The target is RusA from Pseudomonas sp. RIT 411, a crossover junction endodeoxyribonuclease, and the binder is a 94-residue miniprotein. The site spans the target's N-terminal strand and a neighbouring helix. All structures and binding outcomes here are computer predictions, not measurements.

Target sequence: MTEILLPWPPSNNTYYRRVGAKTLISEKGRQYTRVVTQLCVVAKLARRDGRLQVVITACPPDRRQRDLDNMLKGLLDALTHGGAWIDDSQIDDLRIVRGPVTAGGTVSIQIEEISA

Starting binder: MKKLEKQYVLIIPDVTFESKKQMELLRELVKKNKFVDRVGLAKLSDEGFDYTVIIVFKKGISLEKAKKAEKEIRKLLKKFKKNLASAKYSILKN

Computed backbone of the complex, before any changes:
Amino acid sequence: MTEILLPWPPSNNTYYRRVGAKTLISEKGRQYTRVVTQLCVVAKLARRDGRLQVVITACPPDRRQRDLDNMLKGLLDALTHGGAWIDDSQIDDLRIVRGPVTAGGTVSIQIEEISA
Amino acid sequence: MKKLEKQYVLIIPDVTFESKKQMELLRELVKKNKFVDRVGLAKLSDEGFDYTVIIVFKKGISLEKAKKAEKEIRKLLKKFKKNLASAKYSILKN
């Protein structure tokens, strides 16, 4: 089981940008992904080909109302790119929970392999 | 009854280096701090030398000691005209 705290991700609307009919990763999304990638490297995460349980605790930077999953797609994309797993299709149990307001914001990522 | 031991991680956004040589020198000097385990550098753009600096402190180092090390690291970087923005602490448990 691995736990790592990441910086507060950009919202999905900020992580991506539209160019005509296409949706691309924005500069802020790429910067976040590079930080997440390096965090995965320094955490020495080993890519696994097994089934995963992933628990995300979203601790927002302030008390403004936000949808719980407002940043989830971008966050999972960054983690996949960073090598937390091979493919997000490995995730059989995904939970996102609202955590306490934390200055600057953070997300806690817990990763565990599912037995059999 | 395996106990996961945490490591504090210091994240310093948006550090601009003047060259690759300066970046490598400063990374090595930061790694010499007795509380530092390893240093990661997340390049923010394809052009230039703008990085998020990621410092992992050794297992068992308290937050107080990590903050002391941060002050020492900031003094070192100030000698190279790096006035750092507010850094943020993260936690790693493996």

At the outset, the binder's fourth strand pairs with the backbone of target Glu3 and Leu5, while its sheet covers target helix residues Val35, Gln38, Leu39 and Val42. Substituted residues below are always the binder's, and the residues they contact are the target's.

The first step puts histidine in place of Lys88 and arginine in place of Asn94, both in the fourth strand. Lys88 hydrogen-bonds to the backbone of Gly104 and Gly105, and Asn94 to Thr2 and the Ala43 backbone. The pair leaves a predicted weaker binder than the start, which remains the current lead. His88 finds no lasting partner and Arg94 only grazes Met1, so either could be responsible.

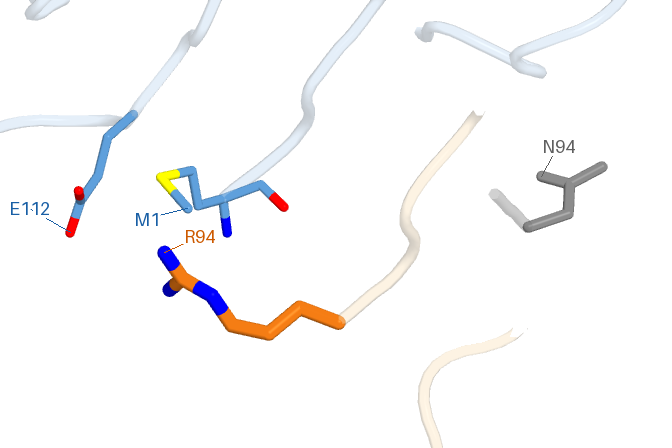
Arginine in place of Asn94 near target Met1 and Glu112, with the old binder overlaid on the new pose (old side chain gray, new orange, target residues blue). In every panel, a dashed line is a polar contact in that particular model; the description keeps to bonds found in a majority of the models.

Next come histidine in place of Leu44 and tryptophan in place of Ser90. Leu44, in a loop, touches Gln31 and bonds through its backbone to Arg34; Ser90 rests against Leu5 and bonds to its backbone. These substitutions are expected to weaken the complex greatly and are dropped. No reliable binding arrangement emerges. Tryptophan may crowd the paired strands, but its effect cannot be separated from the histidine's.

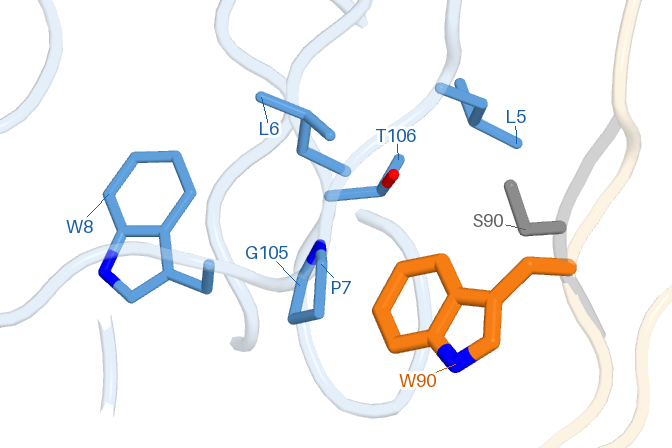
Tryptophan in place of Ser90, with target Leu5, Leu6, Pro7 and Trp8.

The third step tries methionine in place of Ile54, which meets Gln38 and Leu39 from the third strand, and tyrosine in place of Asn94, the partner of Thr2 and Ala43. Predicted affinity falls sharply, so neither is kept. The variant's placement is too uncertain for contacts to explain the loss.

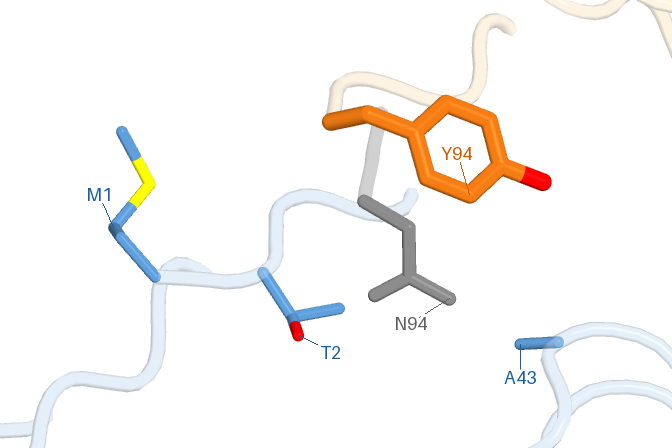
Tyrosine in place of Asn94, overlaid on the earlier design's pose, with target Met1, Thr2 and Ala43.

Methionine in place of Lys88 revisits the residue bonded to Gly104 and Gly105. Modelled engagement of the target intensifies greatly, and this variant becomes the current lead. Met88 itself holds no stable contact. Binder Tyr89 now meets Leu5 and Leu6, and binder Ile54 reaches Val35, while binder Ser90 leaves Leu5. An uncharged side chain may suit this nonpolar stretch, though the contacts do not directly explain the gain.

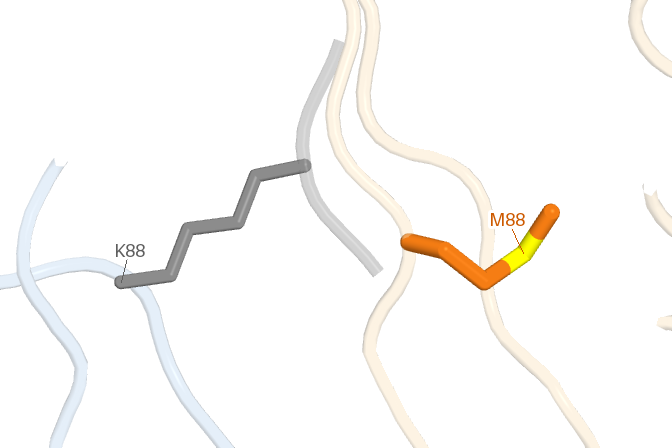
Methionine in place of Lys88, with the old binder overlaid on the new pose and no target residue close enough to draw.

Serine in place of Lys93 shortens a fourth-strand residue that now leans on Thr2. Set against the current lead, its predicted binding is inferior, and lysine stays. Ser93 makes a backbone hydrogen bond with Glu3, but its side chain cannot form the salt bridge to Glu3 seen with lysine in the starting design, which may matter.

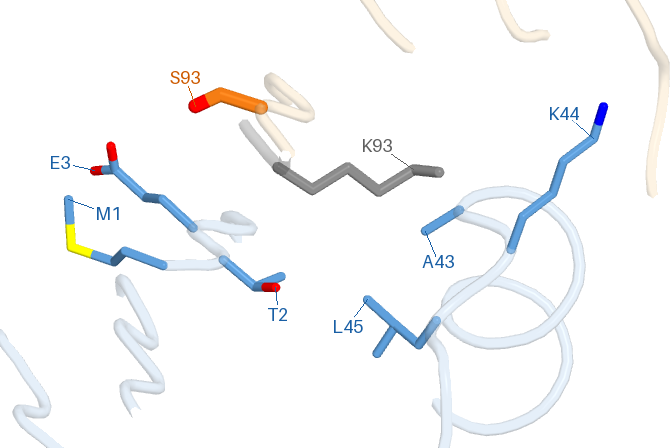
Serine in place of Lys93, with target Met1, Thr2 and Glu3.

Glutamine in place of Asn94 lengthens the terminal residue, which in the current lead bonds to the Met1 backbone. This leaves an about equally good binder in the prediction, so the current lead stands. Gln94 touches Thr2 and bonds to the backbone of Lys44 and Ala46. Binder Met88 gains Leu5, Leu6 and Pro7 as binder Tyr89 loses its contacts, so the changes may offset each other.

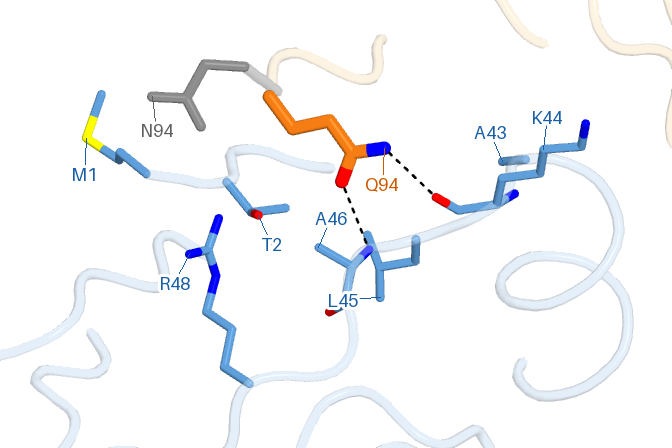
Glutamine in place of Asn94, with target Thr2, Lys44 and Ala46.

The seventh step combines phenylalanine in place of Leu4, a loop residue against Met1, with histidine in place of Lys43, whose backbone bonds to Arg34 from the second strand. The combination is expected to weaken the complex and is set aside. Phe4 keeps no regular contact and His43 only brushes Arg34, so either edge of the interface may have loosened.

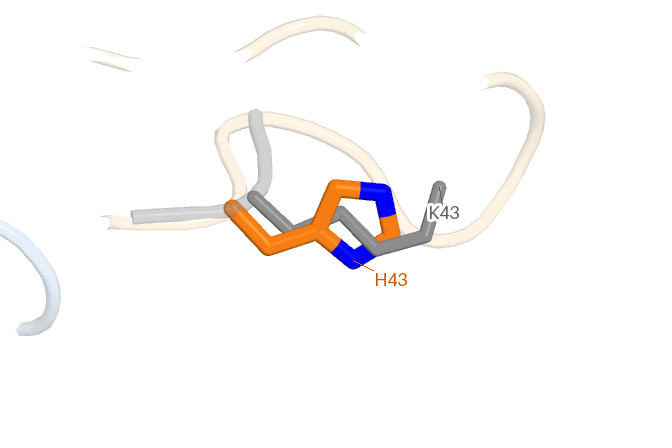
Histidine in place of Lys43, with no target residue near enough to show.

Glutamine in place of Asn94 returns, now with methionine in place of Leu44. Asn94 bonds to Met1, while Leu44 touches Gln31 and makes backbone bonds to Gln31 and Arg34. Computed affinity increases, and both substitutions enter the current lead. Met44 retains Gln31 and extends to Val35; Gln94 meets Thr2 and bonds to the backbone of Ala43 and Lys44; binder Met88 settles against Leu5, Leu6 and Pro7. Since glutamine alone changes little, the gain probably comes from methionine's flexible nonpolar reach, alone or in combination.

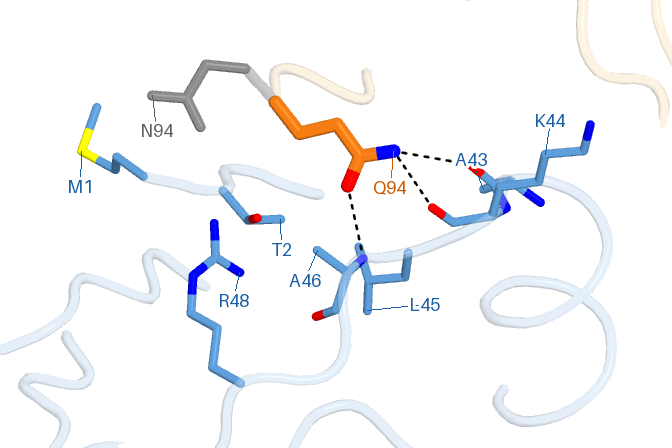
Glutamine in place of Asn94, with target Thr2, Ala43 and Lys44.

Valine in place of Leu92 trims a fourth-strand side chain lying against Ile4 and Ala43. Predicted engagement wanes severely, and leucine is retained. Val92 shows only a backbone bond with Glu3, while binder Met44 loses Val35 and binder Ile54 loses Leu39. Valine seems too short to span the gap between the target's strand and helix.

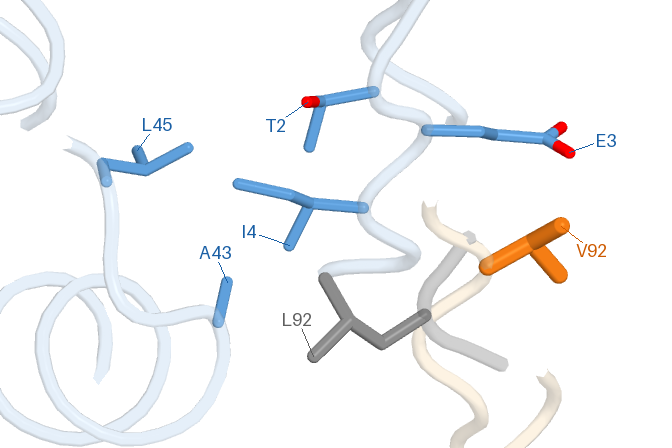
Valine in place of Leu92, with target Glu3, Ile4 and Ala43.

The tenth step pairs valine in place of Leu4, which touches Met1, with threonine in place of Ser90, which again touches Leu5 and bonds to its backbone. Modelled binding is inferior to the current lead's, so both are discarded. Val4 loses Met1, and Thr90 stays against Leu5 without the hydrogen bond. Either loss could account for the decline.

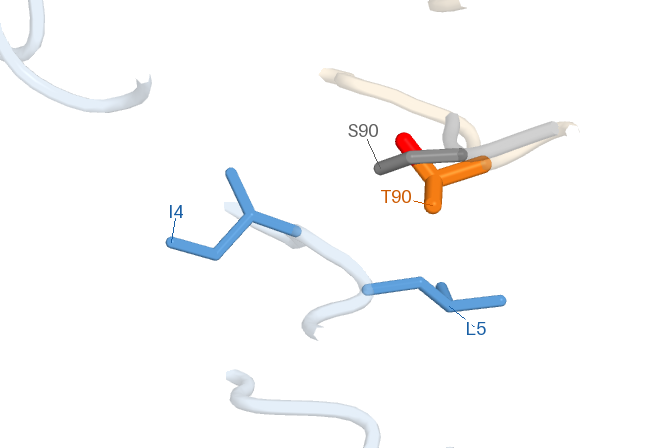
Threonine in place of Ser90, with target Ile4 and Leu5.

Isoleucine in place of Val9 enlarges a first-strand residue that only just reaches Leu39. It leaves a predicted stronger binder, which becomes the current lead. Ile9 sits against Leu39, and binder Val56 adds Ala43. The extra carbon probably fills a small hydrophobic gap while keeping the branched shape that strands favor.

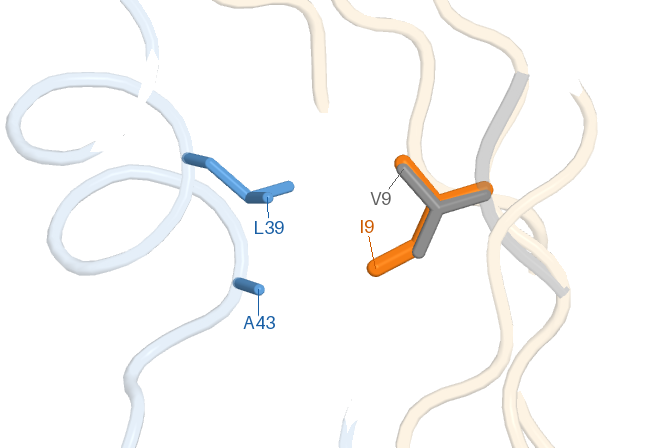
Isoleucine in place of Val9, with target Leu39 and Ala43.

Serine in place of Met1 alters the binder's first residue, which has no persistent contact. The substitution is expected to leave the complex essentially unchanged and is not adopted. Ser1 also stays clear of the target, consistent with a position outside the interface.

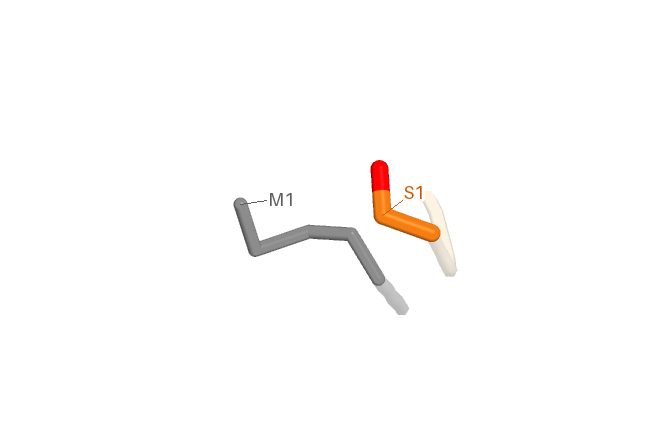
Serine in place of binder Met1, with no target residue within drawing range.

Tyrosine in place of Ile91 changes a residue whose backbone pairs with Leu5. Predicted affinity is roughly maintained, and isoleucine stays. Tyr91 preserves the pairing, lies along Glu3 and Leu5, and hydrogen-bonds to Glu3. The additions bring no clear benefit, suggesting that the backbone does the main work here.

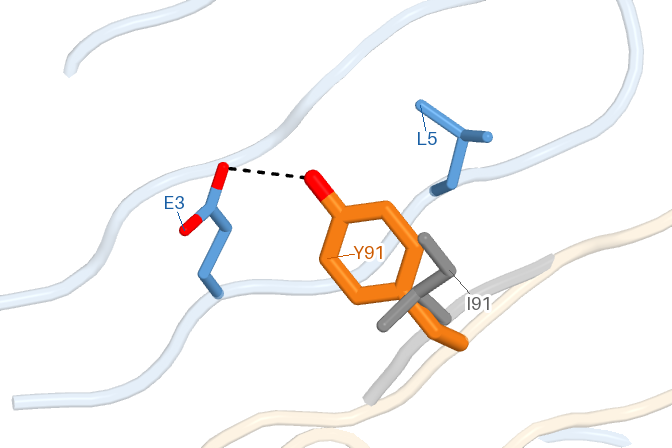
Tyrosine in place of Ile91, with target Glu3 and Leu5.

Isoleucine in place of Leu92 reshapes the side chain against Ile4 and Ala43. Modelled engagement persists at about the same level, so the current lead keeps leucine. Ile92 holds both partners and adds Leu45. Taken with the valine result, this suggests that size matters more than branching.

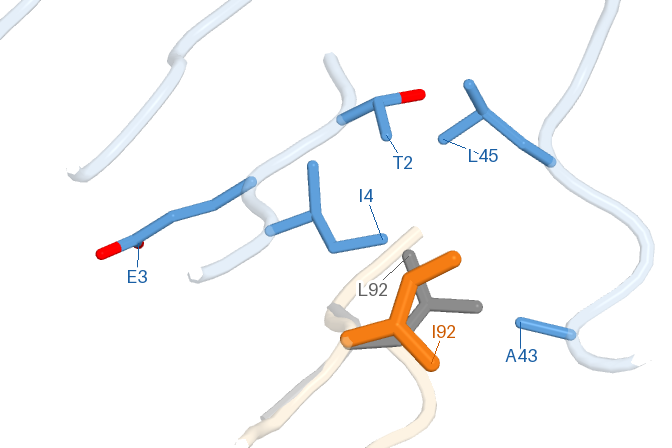
Isoleucine in place of Leu92, with target Ile4, Ala43 and Leu45.

The fifteenth step puts proline in place of Ala42, which nestles against Val35 and Gln38 from the second strand. Against the current lead, computed binding is far inferior, and alanine remains. Pro42 makes no lasting contact, and binder Met44 loses Gln31 and Val35. Proline, with its rigid ring and no backbone NH, probably distorts the strand and the following loop.

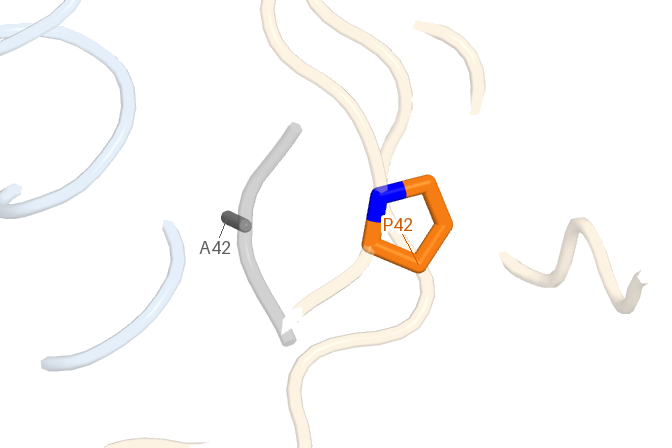
Proline in place of Ala42, with the old binder overlaid on the new pose and no target residue near enough to draw.

Leucine in place of Gln94 replaces a side chain that touches Thr2 and bonds to the backbone of Lys44 and Ala46. It leaves a predicted weaker binder and is not carried forward. Leu94 still meets Thr2, but its side chain cannot hydrogen-bond to the target loop, the likely cost.

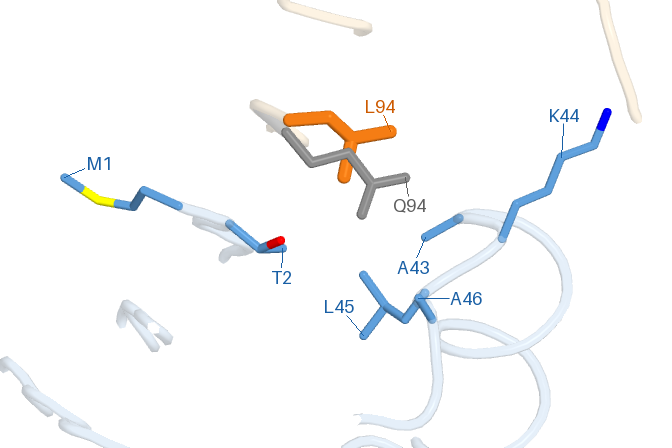
Leucine in place of Gln94, with target Thr2, Lys44 and Ala46.

Histidine in place of Ala42 returns to the position facing Val35 and Gln38. It is expected to weaken the complex drastically, so alanine is kept. The variant cannot be placed reliably on the target. As with proline, a ring may simply not fit where the sheet lies so close to the helix.

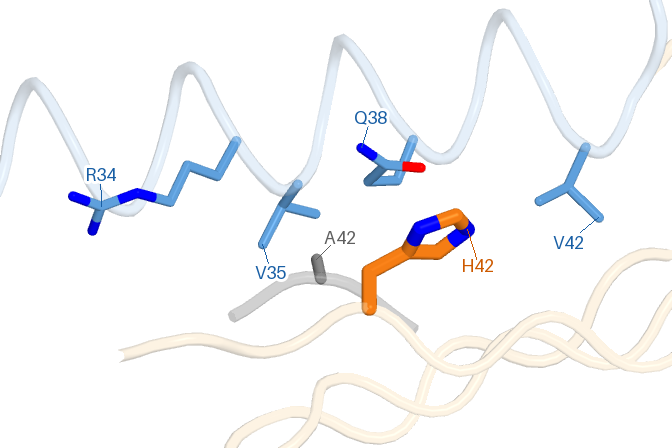
Histidine in place of Ala42, with target Arg34, Val35, Gln38 and Val42.

The best design overall carries Ile9, Met44, Met88 and Gln94. Its modelled interface is confident, and it is predicted to bind far better than the start.

Final binder: MKKLEKQYILIIPDVTFESKKQMELLRELVKKNKFVDRVGLAKMSDEGFDYTVIIVFKKGISLEKAKKAEKEIRKLLKKFKKNLASAMYSILKQ

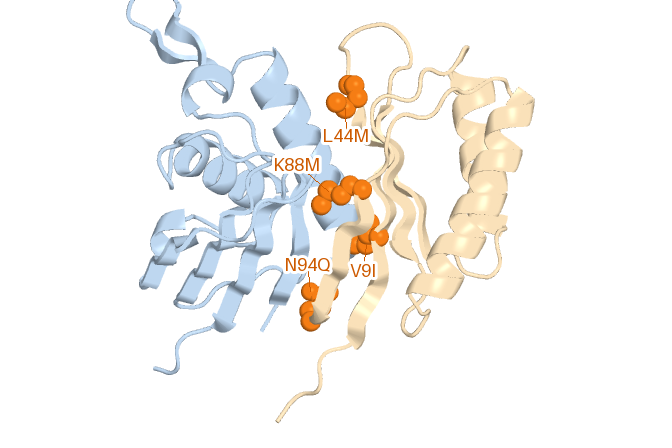
The final complex, with the target pale blue, the binder pale orange and the side chains that differ from the start as orange spheres.

The predictions favor a binder that pairs with the target's N-terminal strand and covers the adjacent helix with closely fitted, mostly nonpolar side chains. Along the strand, they favor methionine at binder position 88 beside Leu5, Leu6 and Pro7, backbone pairing at 91, leucine or isoleucine at 92 against Ile4 and Ala43, lysine at 93 opposite Glu3, and an amide such as glutamine at 94. On the helix, they favor isoleucine at binder position 9 against Leu39, a small alanine at 42, and probably methionine at 44 reaching Val35. Binder Ile54 and Val56 also cover the helix, and binder Asp46 forms a salt bridge with Arg34, though none is varied alone.

The predictions disfavor proline or histidine at binder position 42, valine at 92, serine at 93 and leucine at 94. Replacing binder Leu4 or Ser90 also calls for caution, although that evidence comes only from paired substitutions.